Student: A phenylalanine on one helix of the target, a phosphopantetheine-binding protein from Betaproteobacteria, meets the framework, CDR1 and CDR3 of our nanobody at once.

The target is: MADTLEQLAQRIGMPVGELGSIRDGIVAMMVQVKPSLAQKTVELDTSFQDLGIDSMTLISIVFEVEEFFRIDIVGRHLDAVRTLGETVITVATLVVEKRGAQVNA

The starting nanobody, numbered sequentially along its chain, is: QVQLVESGGGLVQAGGSLRLSCAASGRASLIRTFGWFRQAPGKEREIVGAINWDDGSTYYADSVRGRVTISRDYAQNTVYLQMNSLKPEDTAVYYCAADWYPDLSEALGESGYDYWGQGTQVTVSS

In silico complex, binder last:
Amino acid sequence: MADTLEQLAQRIGMPVGELGSIRDGIVAMMVQVKPSLAQKTVELDTSFQDLGIDSMTLISIVFEVEEFFRIDIVGRHLDAVRTLGETVITVATLVVEKRGAQVNA
Amino acid sequence: QVQLVESGGGLVQAGGSLRLSCAASGRASLIRTFGWFRQAPGKEREIVGAINWDDGSTYYADSVRGRVTISRDYAQNTVYLQMNSLKPEDTAVYYCAADWYPDLSEALGESGYDYWGQGTQVTVSS
């Protein structure tokens, strides 16, 4: 149940501004790969399939997201990213793990 | 995805001033924090300061406090490091760093930055 960005932020334990930056980055990469999305409002619960994003397009978006945020989705989480909200959660989780590992190293 | 190019380094007399520039390109519109770091010969790389792109708030390391100012040029996607009252101890390679994370409290060390420039040499002679 993906309610609002603020509710997701509280559930993850991340400031809403940071989660907003993650969402904005993901949307920017979606629009780069499929420019027609610039004309649409994409909600957190909107499925990528309903946006006309086929599997090759999705893989392209995921690679752009991975490169920008310096995370690995394809190796662990590719089947969990079917909506914008799921993708935001996945990226946020991996970012927190990355920052936690760097602090402990 | 994000490219950072430092410029403005060089040789300067002790007591002098120098302004370094860091031009950001690529997906630079997604960047929210910039940091300046330096590495002197035989020493670890250390933060000089950082700036939040949106609100302009800054942080400066104690070693340079009162002698440096970080500013931004929104139109050129460029961050500046103005250094005054330079000392021979300021001799180092200076690096620009950047990250998408919008909170300076998480950006006070190298691990808070995913993007780095090649560095520019600053040499302060006596």
């Amino acid at each position: 149940m993906a309610d609002t960005l603020e509710q997701l932020a509280q559930r993850i334990g991340m400031p809403v501004g940071e989660l907003g930056s993650i969402r904005d980055g993901i949307v920017a990469m979606m629009v780069q790969v499929k420019p027609s999305l610039a004309q649409k409002t994409v909600e957190l619960d909107t499925s990528f399939q309903d946006l006309g994003i086929d599997s090759m397009t999705l893989i392209s978006i995921v690679f752009e997201v991975e490169e920008f945020f310096r995370i690995d989705i394809v190796g662990r989480h590719l089947d969990a990213v079917r909506t914008l909200g799921e993708t935001v959660i996945t990226v946020a989780t991996l970012v927190v793990e990355k920052r936690g590992a760097q602090v402990n190293a | 995805q994000v490219q950072l190019v430092e410029s403005g380094g060089g040789l300067v007399q002790a007591g002098g001033s120098l302004r370094l520039s860091c031009a950001a390109s690529g997906r630079a519109s997604l960047i929210r924090t910039f940091g300046w770091f330096r590495q002197a010969p035989g020493k670890e790389r250390e933060i000089v300061g950082a700036i939040n792109w949106d609100d302009g708030s800054t942080y400066y390391a104690d070693s340079v406090r009162g002698r440096v100012t970080i500013s931004r040029d929104y139109a050129q996607n460029t961050v500046y490091l103005q250094m005054n009252s330079l000392k021979p101890e300021d001799t180092a390679v200076y690096y620009c760093a950047a990250d998408w994370y919008p909170d300076l409290s998480e950006a006070l060390g190298e691990s808070g930055y995913d993007y780095w420039g090649q560095g520019t040499q600053v040499t302060v002679s006596s």

Tutor: That is the target's F68, touched by binder residues Q1, L30, W100 and Y115. All structures and outcomes here are computational predictions, based on a model's assessment of the interface, and none is measured.

Student: What does the first step, W100V/Y101T/D114Q in CDR3, do?

Tutor: It ranks worse, and the model cannot place it reliably. W100 had lain against target E18, S21, I22, F68, F69 and V95, Y101 against E18 and R99, and D114 against R70 and K98. Valine probably covers too little of that largely hydrophobic patch, though any of the mutations could be responsible.

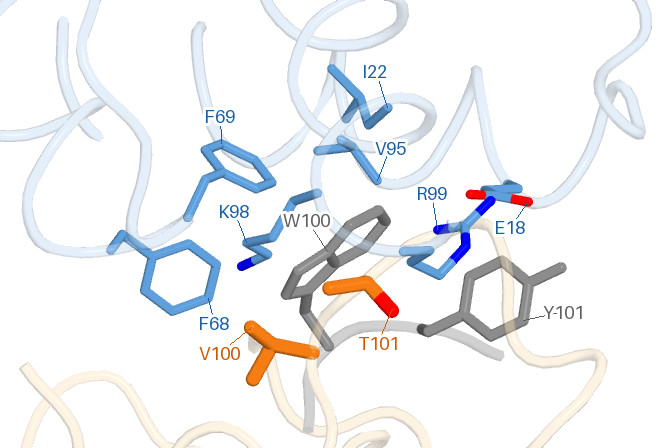
W100V and Y101T laid onto the earlier design's pose near target E18, F68 and R99, with old side chains gray, new ones orange and target residues blue. Only one of the repeated predictions is pictured each time, with dashes for its possible hydrogen bonds; only those that persist from model to model count as bonds in the text.

Student: And R27H, in CDR1?

Tutor: Predicted affinity increases greatly, making this the best design so far. Arginine touched target M29, hydrogen-bonded to Q32 and formed a salt bridge with E64. Histidine gives up the bridge, keeps the rest and also rests against Q32, while binder L30 gains target D24. A compact ring may let the loop sit closer.

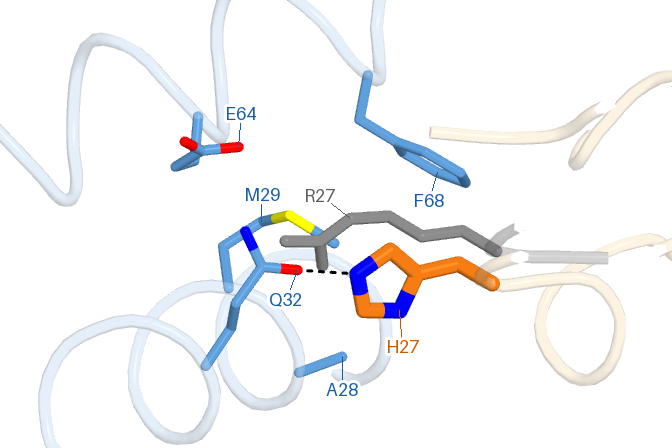
R27H beside target M29, Q32 and E64.

Student: What if we add D114E?

Tutor: It underperforms in silico, so aspartate stays. Glutamate preserves the salt bridge with target K98 and the contact with R70, but the backbone hydrogen bond to R70 disappears. The longer side chain may shift the loop.

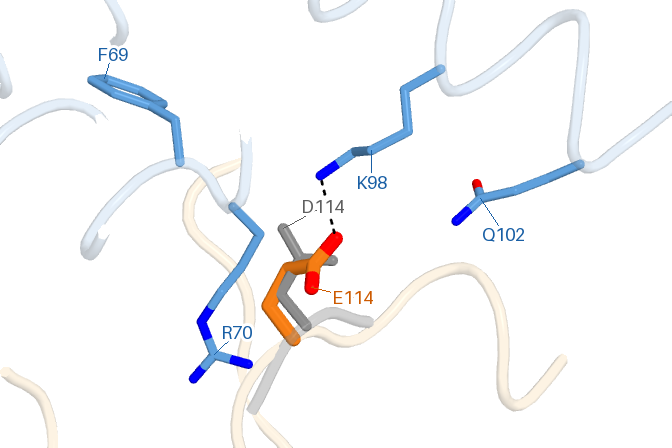
D114E near target R70 and K98.

Student: How about H27L/L30F/S111L?

Tutor: That ranks far worse than the best design so far, with no dependable binding mode. Leucine cannot make H27's hydrogen bond to target Q32, phenylalanine may crowd L30's place by D24, G25, A28 and F68, and S111 in CDR3 had touched the polar Q102. Their effects cannot be separated.

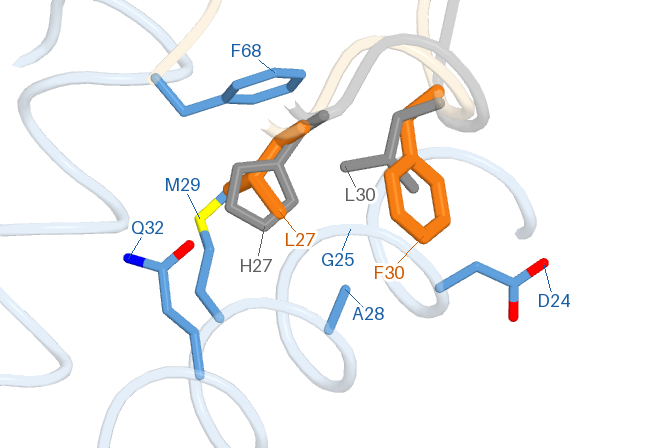
L30F and H27L near target G25, A28, Q32 and F68.

Student: What comes of Y101S/E106F/S111G, all in CDR3?

Tutor: It outperforms the best design so far in silico and replaces it. Tyrosine leaned on target E18 and R99 but hydrogen-bonded only to E18, whereas serine bonds to both. F106 lies against R99, where glutamate had no lasting contact, and G111 bonds to Q102 through its backbone. Small residues may let polar groups approach, but the credit is shared.

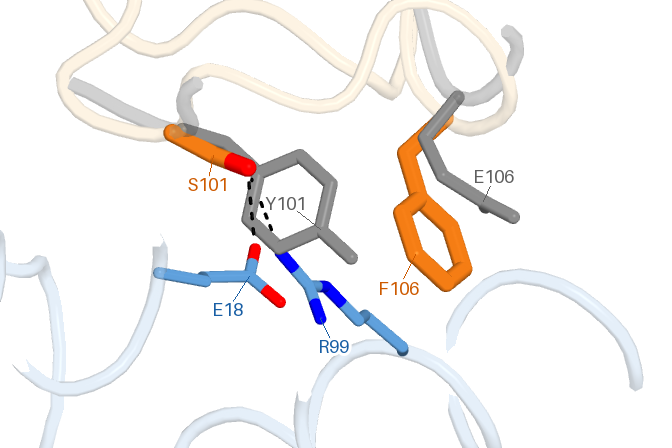
Y101S and E106F beside target E18 and R99.

Student: Then L30S/F106Y/D114Y?

Tutor: Predicted affinity decreases sharply, and the placement becomes uncertain. Serine offers little to replace L30's nonpolar contact with target A28 and F68, and Y114 lacks the charge that paired with K98. Either could matter, as could the hydroxyl added at 106, formerly beside R99.

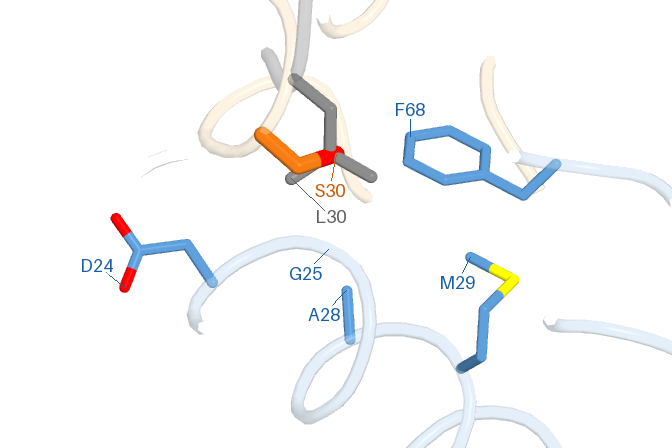
L30S near target G25, A28 and F68.

Student: And D99T/D103E/D114E, again in CDR3?

Tutor: This ranks better and becomes the best design so far. Binder position 99 has no steady contact before or after. E103 reaches target P15 and E18, perhaps through its extra length, although it remains near E18's like charge. E114 loses the K98 salt bridge but here keeps the backbone bond to R70. D114E alone ranked worse, so either its effect depends on context or its companions outweigh it.

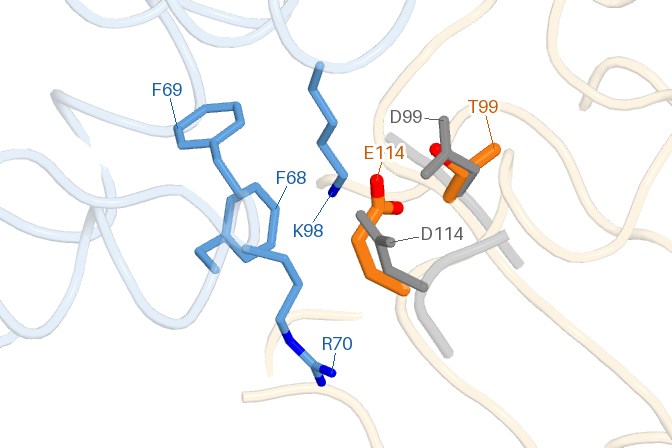
D114E and D99T with target F68, R70 and K98.

Student: Where does R32Y/F106R/E114S land?

Tutor: It ranks far worse. R106 still touches target R99 but brings positive charges together, a plausible cost. S114 keeps only its backbone bond to R70, and binder position 32, in CDR1, merely grazes S21 either way. Binder W100 also loses S21, and S101 its bond to R99.

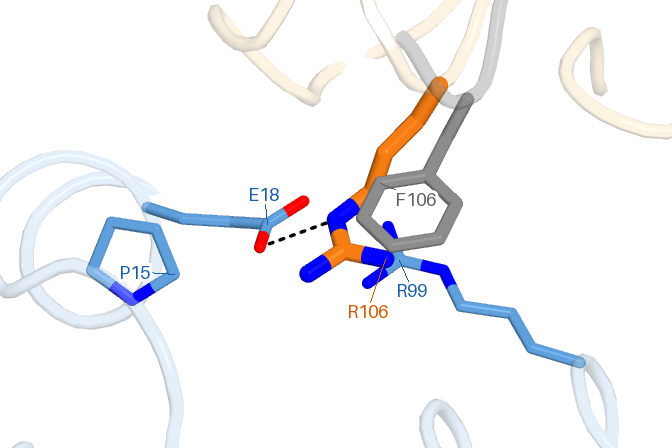
F106R near target P15, E18 and R99.

Student: What about L30F/R32M/G111D?

Tutor: In silico it underperforms by a wide margin. F30 retains target A28 and F68 but loses D24 and G25, suggesting that the ring fits this stretch of helix less well than leucine. M32 only brushes S21, as arginine did, and W100 loses that residue. D111 keeps the backbone bond to Q102 and adds contact there.

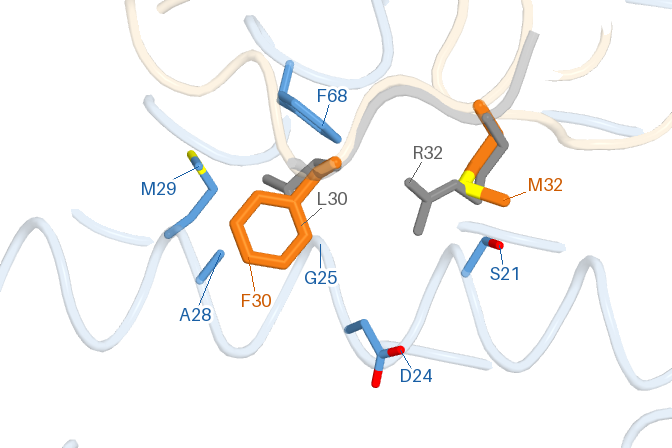
L30F and R32M near target S21, G25, A28 and F68.

Student: And H27L/R32Y/W100F?

Tutor: Predicted affinity decreases steeply. L27 keeps target M29 but loses Q32. F100 holds the hydrophobic patch and makes a backbone bond to S21, yet no longer reaches E18. Y32 settles against S21, and binder P102 and F106 gain contacts, while L30, S101 and E103 lose some. The smaller ring and missing Q32 bond may outweigh the gains.

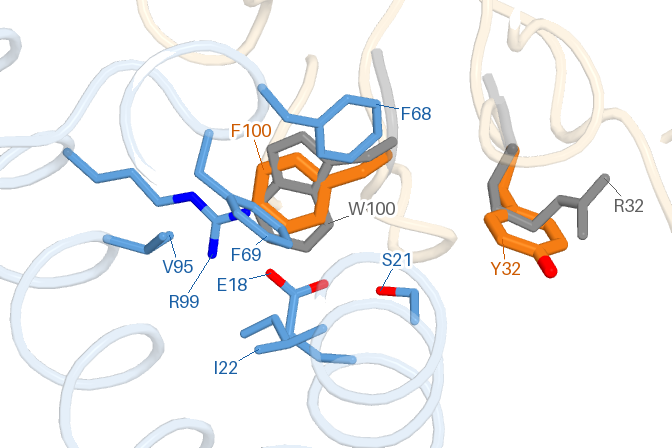
W100F and R32Y near target E18, S21, F68 and F69.

Student: What happens with H27E/W100E/F106Y?

Tutor: It ranks far worse, and no trustworthy complex emerges. Glutamates replace the rings that met target M29 and the F68, F69 and V95 patch, and 106 changes beside R99. Burying charge in that patch is probably costly, though this step does not isolate it.

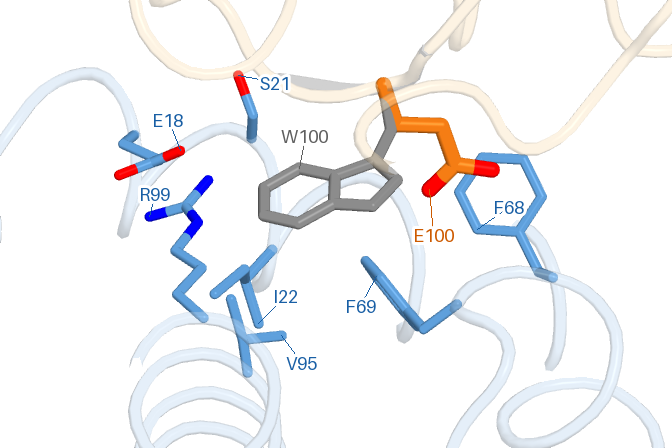
W100E laid onto the earlier design's pose near target I22, F68, F69 and V95.

Student: How does H27R/E103D/G111L fare?

Tutor: It underperforms the best design so far in silico. R27 keeps histidine's contacts, so the contacts explain little there. The shorter D103 stops touching target P15 and E18 but remains near the like charge. L111 trades the backbone bond to Q102 for simple contact, and S101 touches E18 but loses its R99 bond. These losses may add up.

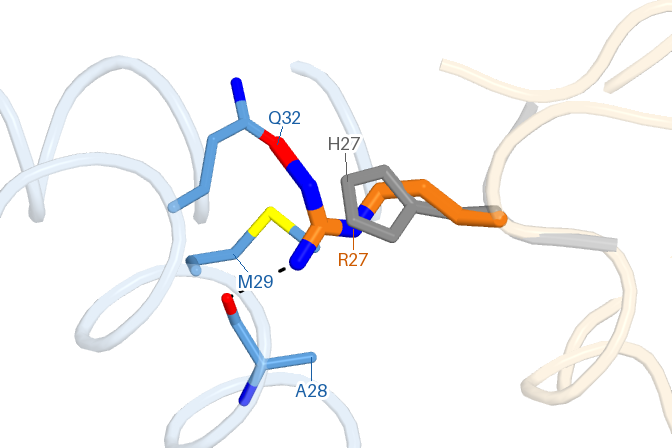
H27R beside target A28, M29 and Q32.

Student: And H27R/S101T/F106L?

Tutor: Predicted affinity decreases. R27 bonds to target Q32 without resting against it, T101 bonds to E18 but not R99, and L106 only skims both. Binder P102 gains G17, but L30, W100 and E103 each lose contact, suggesting a looser fit.

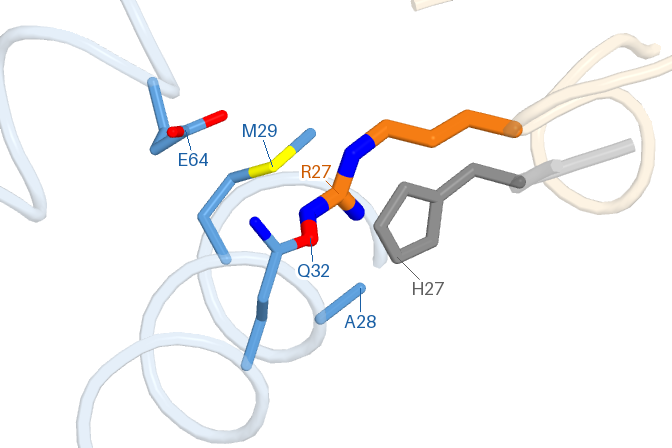
H27R near target M29, Q32 and E64.

Student: What does F106A do alone?

Tutor: It ranks about the same, and F106 stays. Alanine hardly reaches target R99, while binder S101 gains contact with E18. The ring's contact therefore seems to contribute little.

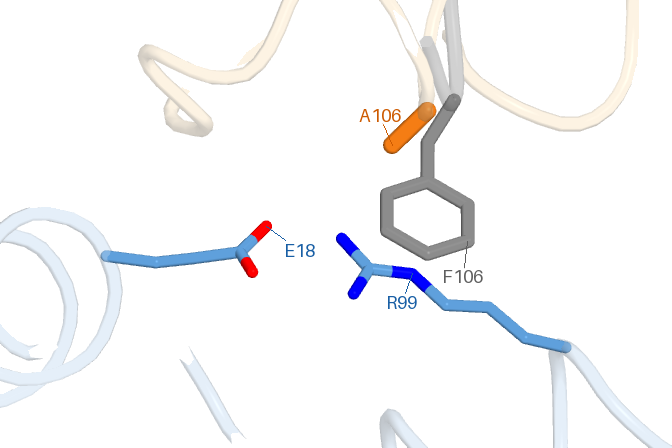
F106A near target E18 and R99.

Student: And combined, as H27R/F106A/E114D?

Tutor: That ranks worse. R27 regains the salt bridge with target E64 and touches F68, and D114 regains K98 but loses the backbone bond to R70. A106 makes only glancing contact. Binder S101 and P102 gain contacts, but L30 loses D24, W100 loses S21 and S101 its R99 bond. Salt bridges apparently do not compensate.

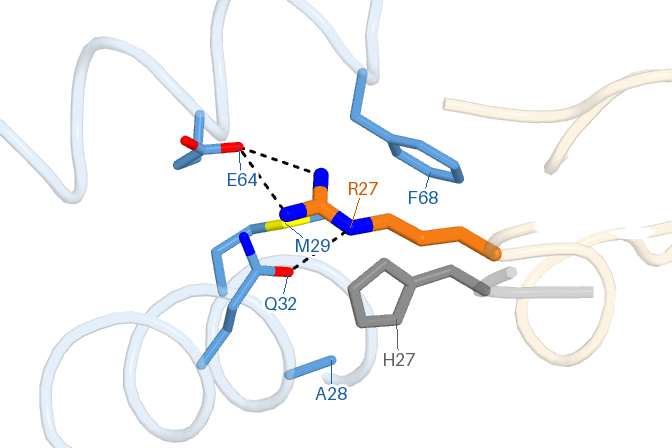
H27R near target Q32, E64 and F68.

Student: What of L30G/S101G/Y115W?

Tutor: It underperforms badly in silico, without a reliable docking position. The glycines remove the side chains that met target A28 and F68 and bridged E18 and R99. Tryptophan lacks the hydroxyl with which Y115, in CDR3, presumably bonded to F68's backbone. Any of these could matter.

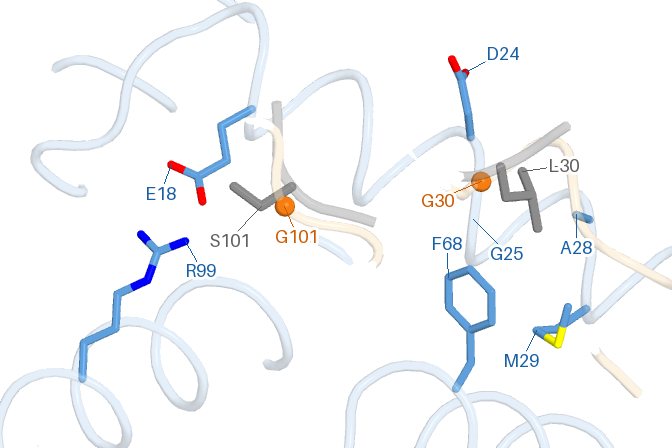
L30G and S101G near target E18, A28, F68 and R99.

Student: And F106L by itself?

Tutor: Predicted affinity is essentially unchanged, so F106 remains. Leucine only brushes target E18 and R99, binder P102 gains G17, and S101 loses its R99 bond. Neither that bond nor the ring seems essential alone.

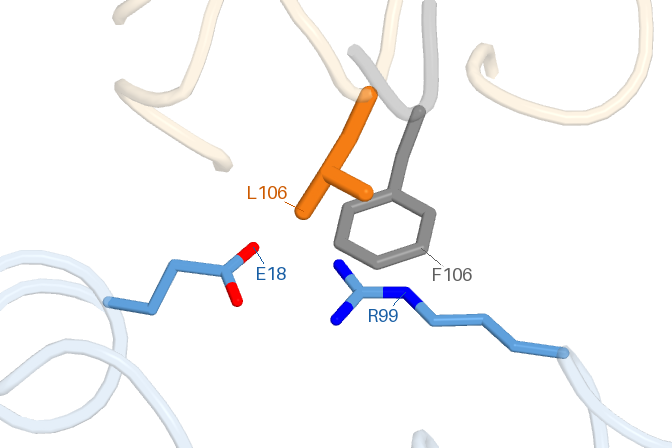
F106L near target E18 and R99.

Student: Which design comes out on top?

Tutor: The one carrying R27H/D99T/Y101S/D103E/E106F/S111G/D114E. It ranks far better than the start, with a confidently predicted interface.

Its sequence is: QVQLVESGGGLVQAGGSLRLSCAASGHASLIRTFGWFRQAPGKEREIVGAINWDDGSTYYADSVRGRVTISRDYAQNTVYLQMNSLKPEDTAVYYCAATWSPELSFALGEGGYEYWGQGTQVTVSS

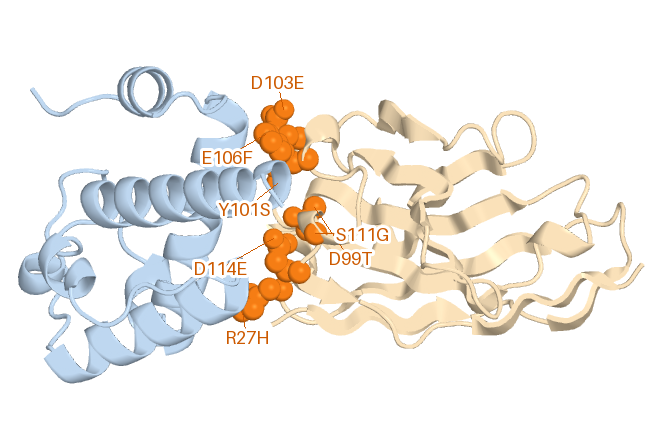
The whole final complex, with the target pale blue, the binder pale orange and side chains that differ from the start as orange spheres.

Student: So what does this target want from a binder?

Tutor: The predictions favor histidine at binder position 27, against target M29 and Q32, the clearest single gain. They favor W100 over the patch of I22, F68, F69 and V95, and L30 beside G25, A28 and F68, although replacements there always come with other mutations. Q1 and Y115 complete the contacts around F68.

Around the edge, the favored combination has a small hydroxyl at 101 between target E18 and R99, glutamate at 103 reaching P15, and backbone bonds from 111 to Q102 and from 114 to R70. Position 106 tolerates phenylalanine, leucine or alanine. The predictions argue against shrinking or charging 100, making 30 tiny or aromatic, placing a positive charge beside target R99, and pursuing salt bridges at the expense of close fit.